Mutating a minibinder against an RHS repeat protein

The target is an RHS repeat protein from Stenotrophomonas maltophilia.

Target sequence: MADHVRDTQGRISQIGLTRTSQARQTVVNNVTYAAFGPATGWTYGNGRQLQRPLDLDYRPQAVHDPAAGRLSLGYGYDPVGSITELKNGTGSTVLAKYAYDALGRLTQTQDGTTGTPIETYGYDATGNRTARPRRQAPPATPIPQPAIA

Starting binder: SDDEEFLAEIAFNIYQALKNPKVKQRDDAMIERMAMDYLKANGVLNSTEEKRRIIKEVILPKVRSLLNQ

All structures and binding effects described here are computed by a model, and none is measured.

1. Problem: The starting binder is the first template. What does D37E/N68S, in helices 2 and 3, do to it? Solution: Predicted binding is improved, and this candidate becomes the template. Asp37 lay against target Ala96 and Tyr98, hydrogen bonding to the latter, whereas the longer Glu37 rests on target Leu95. Binder Phe12 and Gln16 gain contact with target Trp42, while binder Glu5 loses its salt bridges. Position 68 stays off the interface, making Glu37 the likelier cause, though neither mutation is tested alone.

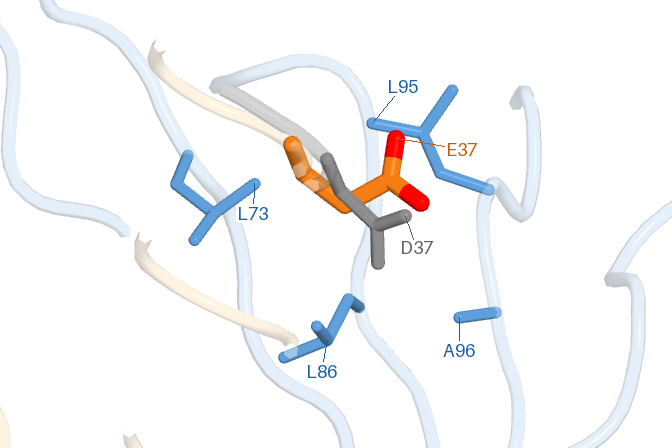
D37E near target Leu95 and Ala96, with the old binder laid onto the new pose, the old side chain gray, the new one orange and target residues blue. Each close-up shows one of several predicted models, with close polar atoms joined by dashes; some don't hold up in repeat predictions, and the text doesn't count them.

2. Problem: How does N46E, in the loop after helix 2, compare with the new template? Solution: It ranks higher and is carried forward, so the template now holds D37E/N46E/N68S. Asn46 only grazed target Ile143, and Glu46 has no lasting partner on the target. The contacts do not explain the gain.

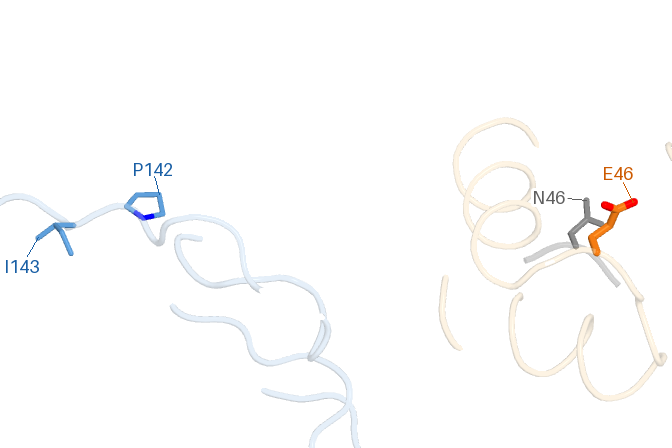
N46E with target Pro142 and Ile143.

3. Problem: What follows from M30A in helix 2? Solution: Predicted binding is greatly reduced, and the model cannot place the binder reliably. In the template, Met30 nestles among target Ile83, Tyr98 and Leu106, with its backbone hydrogen bonded to Tyr98. Alanine's methyl group is probably too short to fill this hydrophobic patch.

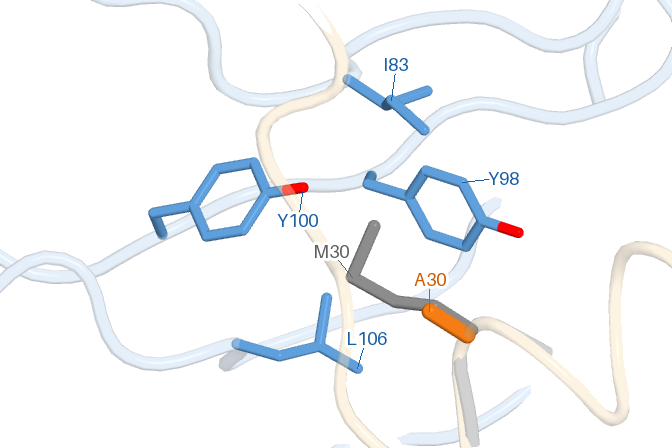
M30A laid onto the template's pose, with target Ile83, Tyr98, Tyr100 and Leu106.

4. Problem: How does E9Y/K22L, in helix 1 and the following loop, rank? Solution: It ranks lower than the template. Tyr9 keeps Glu9's contact with target Leu71 but cannot form its salt bridge to target Arg48. Leu22 trades the lysine's hydrogen bond to the backbone of target Asp57 for contacts with target Tyr58 and Arg59. Either lost polar interaction could be responsible.

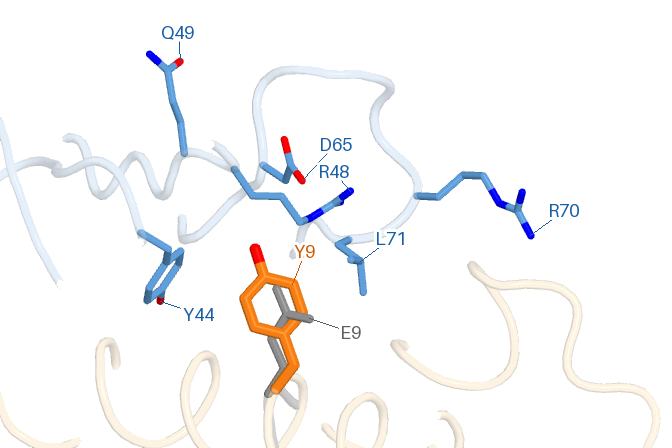
E9Y with target Arg48, Arg70 and Leu71.

5. Problem: What is the effect of A17V/K19R in helix 1? Solution: Predicted binding is essentially unchanged, and the template stays. Val17 keeps the alanine's contact with target Tyr75 and also reaches target Pro60 and Val63. Lys19 only brushed target Arg52, while Arg19 brings a positive charge close to it. Extra packing and repulsion may cancel, or both may matter little.

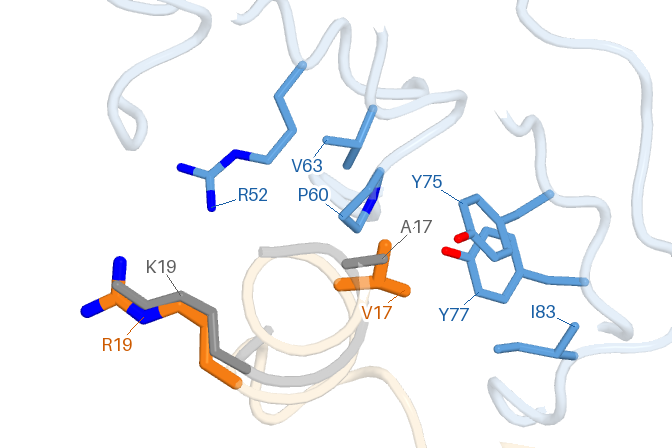
A17V/K19R with target Arg52, Pro60, Val63 and Tyr75.

6. Problem: K19E/Y38F alters helices 1 and 2. How does it fare? Solution: The pair is predicted to destabilize the complex. Glu19 forms a salt bridge with target Arg52. Phe38 still lies against target Leu71, Ser72 and Leu73, but without the tyrosine hydroxyl it loses the hydrogen bond to the backbone of target Val63. That bond may be worth more than the new charge pair, although the mutations are not separated.

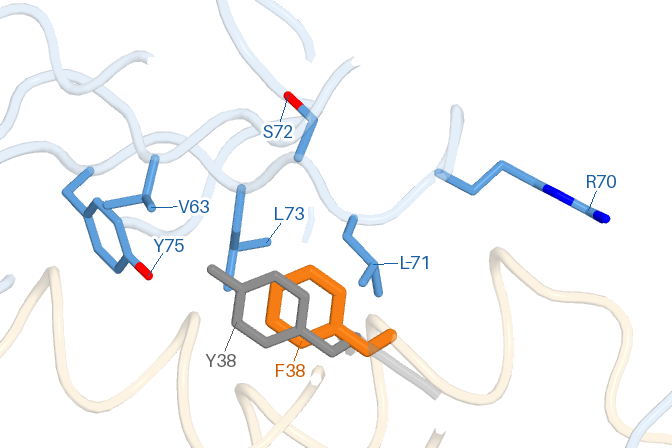
Y38F with target Val63, Leu71, Ser72 and Leu73.

7. Problem: What happens with N13I/Q25F, in helix 1 and the following loop? Solution: The candidate ranks far lower. Asn13 touched target Val63, and Ile13 extends to target His64, Asp65, Leu71 and Ser72 as well. Phe25 leaves the glutamine's partners, target Tyr100 and Gly104, for target Ile83 and Tyr98. The binder shifts, and its Phe12 loses target Trp42 and Leu50, so the new hydrophobic contacts seem to come at the expense of the existing fit.

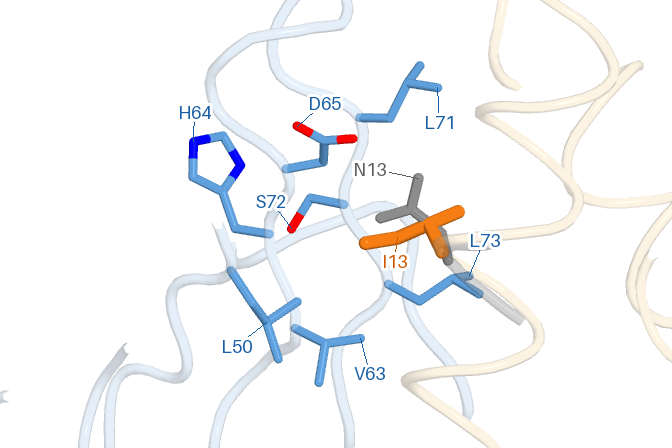
N13I near target Val63, His64 and Leu71, with the old binder laid onto the new pose.

8. Problem: How does the complex respond to Q16K/N42L, in helices 1 and 2? Solution: Predicted binding falls sharply, with no dependable binding mode. Gln16 had rested on target Trp42, Leu50 and Val63 and hydrogen bonded to target Arg52, which could repel a lysine. Asn42 had hydrogen bonded to the backbone of target Arg70, something a leucine side chain cannot do. Either mutation might account for the drop.

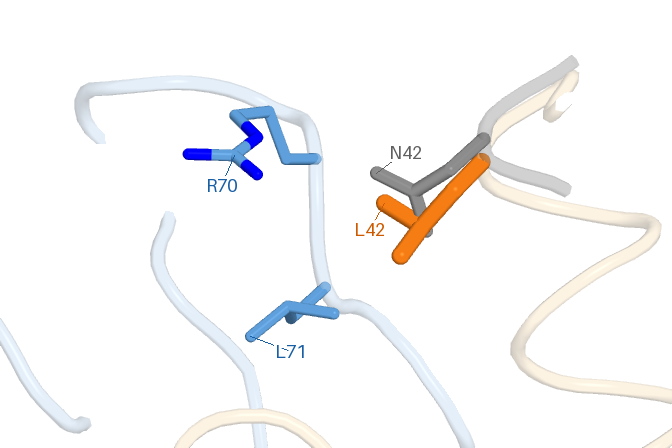
N42L laid onto the template's pose, with target Arg70 and Leu71.

9. Problem: Does K24R, in the loop after helix 1, alter the ranking? Solution: It ranks about level with the template and is not kept. Both residues lie against target Val80 and Gly81 and make the same backbone-to-backbone hydrogen bond with Gly81. That bond needs no particular side chain, which probably helps the swap pass.

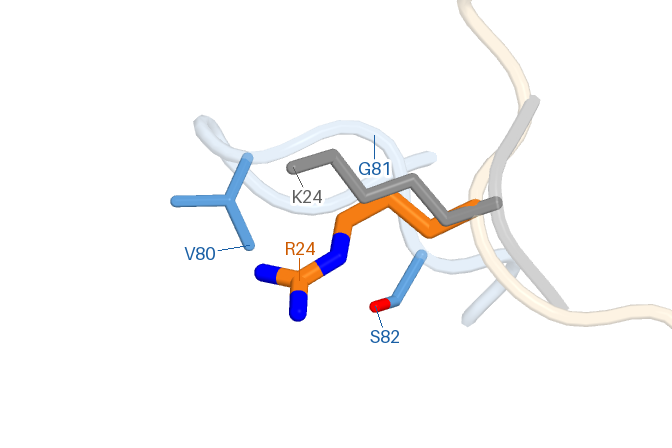
K24R with target Val80, Gly81 and Ser82.

10. Problem: What does N13L/V23L do in helix 1 and the following loop? Solution: It is predicted to destabilize the complex strongly. Leu13 adds target Leu50 to the Val63 contact, while Leu23 keeps target Ile83 but loses target Tyr77. Hydrogen bonds from binder Gln16, Asn20 and Lys24 disappear, suggesting that one or both leucines push this stretch out of alignment.

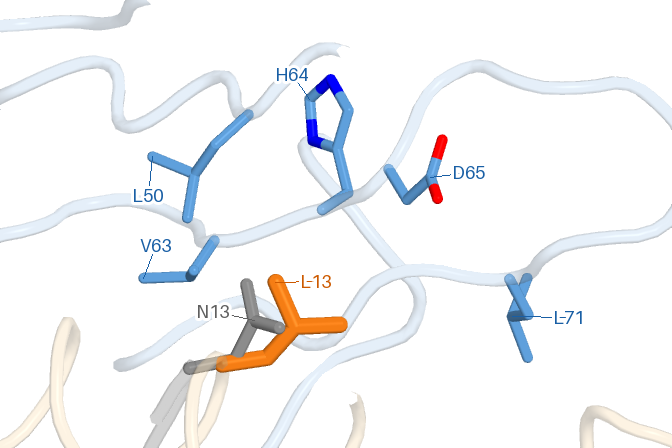
N13L with target Leu50, Val63 and Leu71.

11. Problem: Where does K22I/E49L, in the loop after helix 1 and in helix 3, rank? Solution: It ranks far below the template. Ile22 leans on target Arg59 and, like Leu22 earlier, lacks the hydrogen bond to the backbone of target Asp57. Position 49 has no persistent target contact with either residue. The lost bond may contribute, but so may an effect of Leu49 on the binder itself.

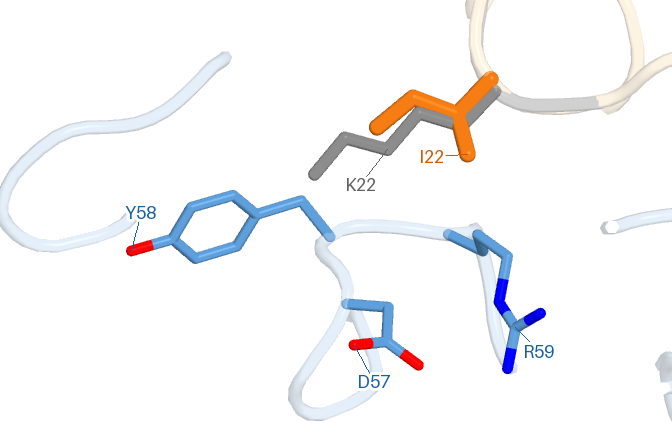
K22I with target Asp57, Tyr58 and Arg59.

12. Problem: What comes of R52E, a charge reversal in the binder's helix 3? Solution: Predicted binding is much reduced. Binder Arg52 had no regular contact with the target, and Glu52 merely skims target Arg135, so the contacts leave this unexplained. The arginine might help support the binder's own fold.

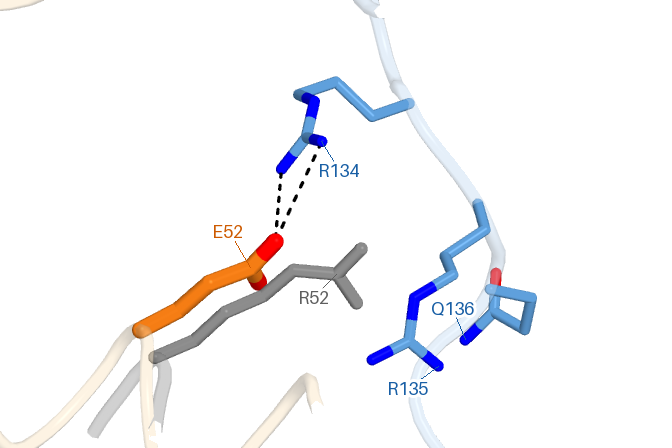
Binder R52E with target Arg134, Arg135 and Gln136.

13. Problem: How does N20Y/Q25R, both in the loop after helix 1, perform? Solution: Predicted binding is reduced. Tyr20 keeps target Pro60 and reaches target Pro38 and Arg52, hydrogen bonding to the latter, but gives up Asn20's bond to the backbone of target Tyr58. Arg25 preserves the glutamine's contacts with target Tyr100 and Gly104. This points tentatively to position 20, where a short amide may suit the target's backbone better.

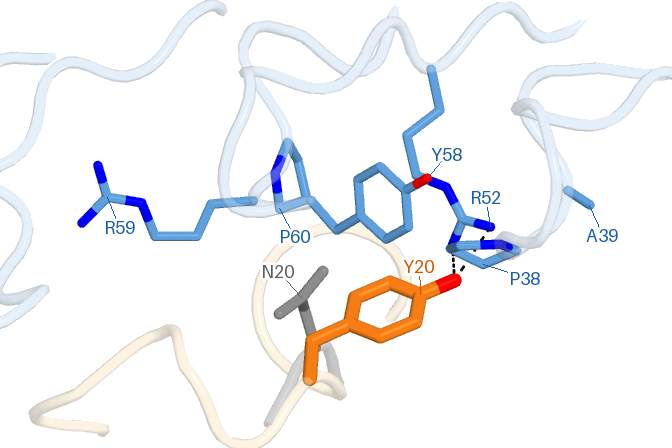
N20Y with target Pro38, Arg52, Tyr58 and Pro60.

14. Problem: Does F6Y, early in helix 1, make a difference? Solution: Predicted binding is about the same, so the template stands. Phe6 makes only glancing contact with target Leu71, and Tyr6 settles against it more fully. This edge of the interface appears to accept either ring.

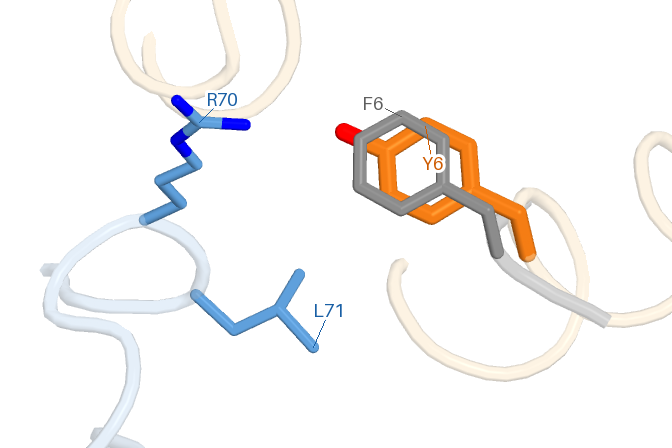
F6Y with target Arg70 and Leu71.

15. Problem: What results from N13S/R33E, in helices 1 and 2? Solution: The candidate ranks much lower. The small Ser13 is left in only faint contact with target Leu50, Val63 and Leu71. Arg33 stretched across target Ala96, Tyr98 and Ile118, whereas Glu33 touches target Tyr98 and Thr109. Binder Met30 also loses its backbone hydrogen bond. Both helices may be seated less well, but neither mutation is isolated.

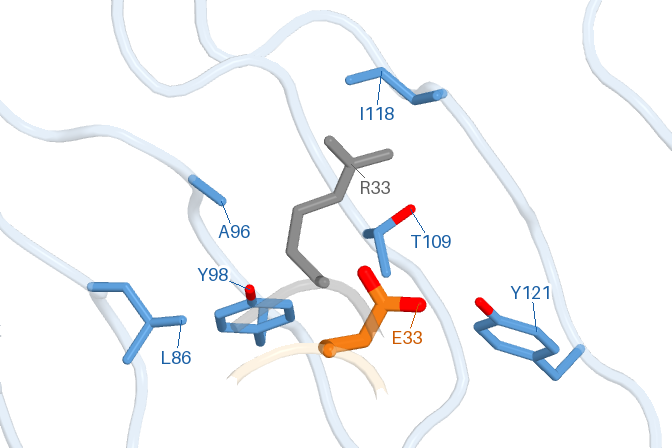
R33E with target Ala96, Tyr98, Thr109 and Ile118.

16. Problem: What does D27V, in the loop before helix 2, do? Solution: It is predicted to destabilize the complex severely, leaving the binder's placement uncertain. Asp27 touched target Leu106 and formed a salt bridge with target Arg129. Valine might suit the leucine but cannot pair with the arginine, so the negative charge is probably important.

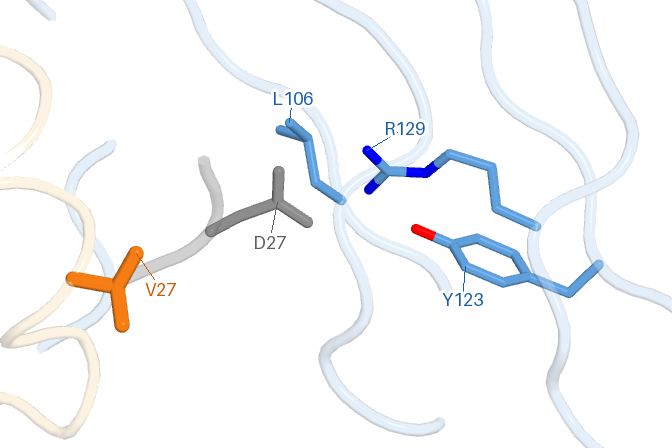
D27V laid onto the template's pose, with target Leu106, Tyr123 and Arg129.

17. Problem: How does E9V/L18D, both in helix 1, compare? Solution: Predicted binding drops steeply, and no convincing arrangement emerges. Valine removes Glu9's salt bridge to target Arg48, as tyrosine did earlier. Leu18 hardly reached target Ile83, but aspartate there could disturb the binder's hydrophobic packing. The two effects cannot be told apart.

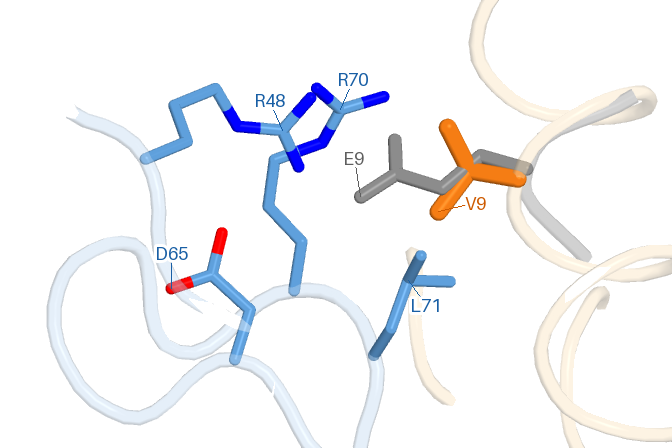
E9V laid onto the template's pose, with target Arg48, Arg70 and Leu71.

18. Problem: What is the outcome of N13V alone, in helix 1? Solution: It ranks far lower, and the model finds no trustworthy docking. This isolates position 13, where Asn13 sits against target Val63. Candidates with isoleucine, leucine or serine here also fell heavily, though each carried a second mutation. The site may need asparagine's particular combination of size and polarity.

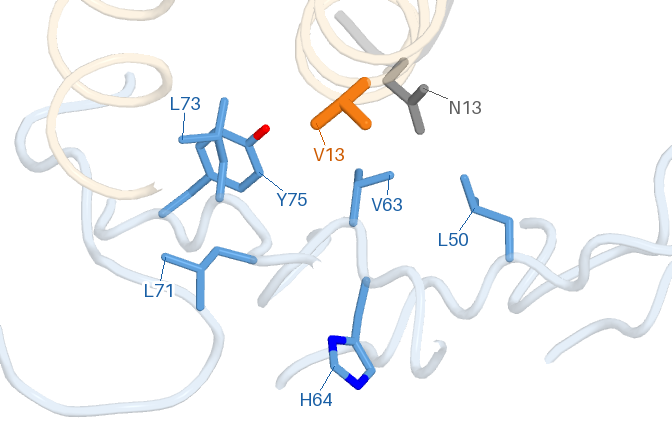
N13V with target Leu50, Val63, Leu71 and Tyr75.

19. Problem: What is the effect of Q25M, in the loop after helix 1? Solution: Predicted binding is practically unchanged, and the template is retained. Met25 loses Gln25's contact with target Tyr100 and its hydrogen bond to the backbone of target Gly104, with no lasting replacement. These interactions seem dispensable, so their loss alone is unlikely to explain the fall with N13I/Q25F.

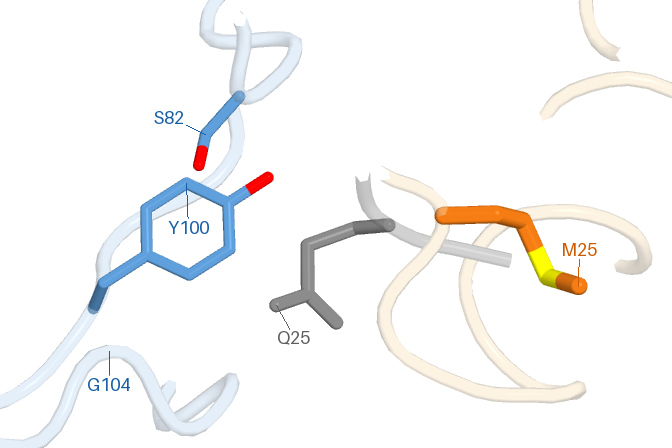
Q25M with target Ser82, Tyr100 and Gly104.

The best design is candidate 2, carrying D37E/N46E/N68S. It ranks far higher than the starting binder, and its interface is predicted with confidence.

Final binder: SDDEEFLAEIAFNIYQALKNPKVKQRDDAMIERMAMEYLKANGVLESTEEKRRIIKEVILPKVRSLLSQ

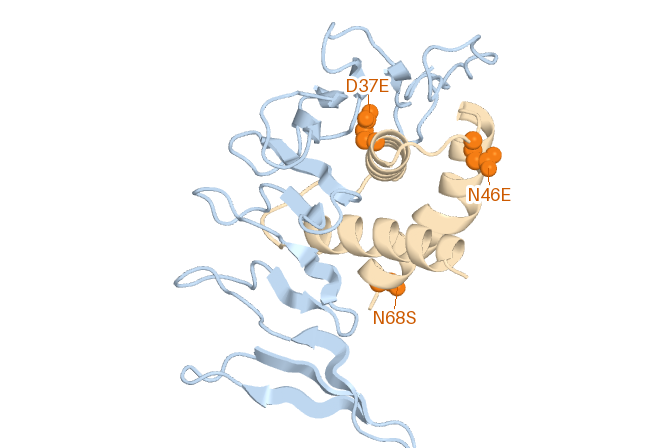
The whole final complex, with the target pale blue, the binder pale orange and the side chains that differ from the start as orange spheres.

The predictions favor a binder that lays helices 1 and 2 across the target's hydrophobic strands and secures them with polar contacts. Single mutations give the clearest guidance: keep a long hydrophobic side chain like Met30 against target Ile83, Tyr98 and Leu106, an acid at position 27 facing target Arg129, and asparagine at position 13 beside target Val63. Binder Arg52 is also worth keeping, although it lies off the interface.

Paired mutations suggest, less firmly, an acid at position 9 for target Arg48, glutamine at 16 for target Arg52, and the long Arg33 across target Tyr98. They also favor side chains that hydrogen bond to the target's backbone: binder Asn20, Lys22, Tyr38 and Asn42. Glu37 and Glu46 belong to the top-ranked design, without a clear explanation from their contacts.

Positions 6, 24 and 25 tolerate the single swaps tried, and 17 and 19 tolerate A17V/K19R. The predictions argue against shrinking Met30 or exchanging these anchoring polar residues for hydrophobic ones, even when the exchange adds contacts.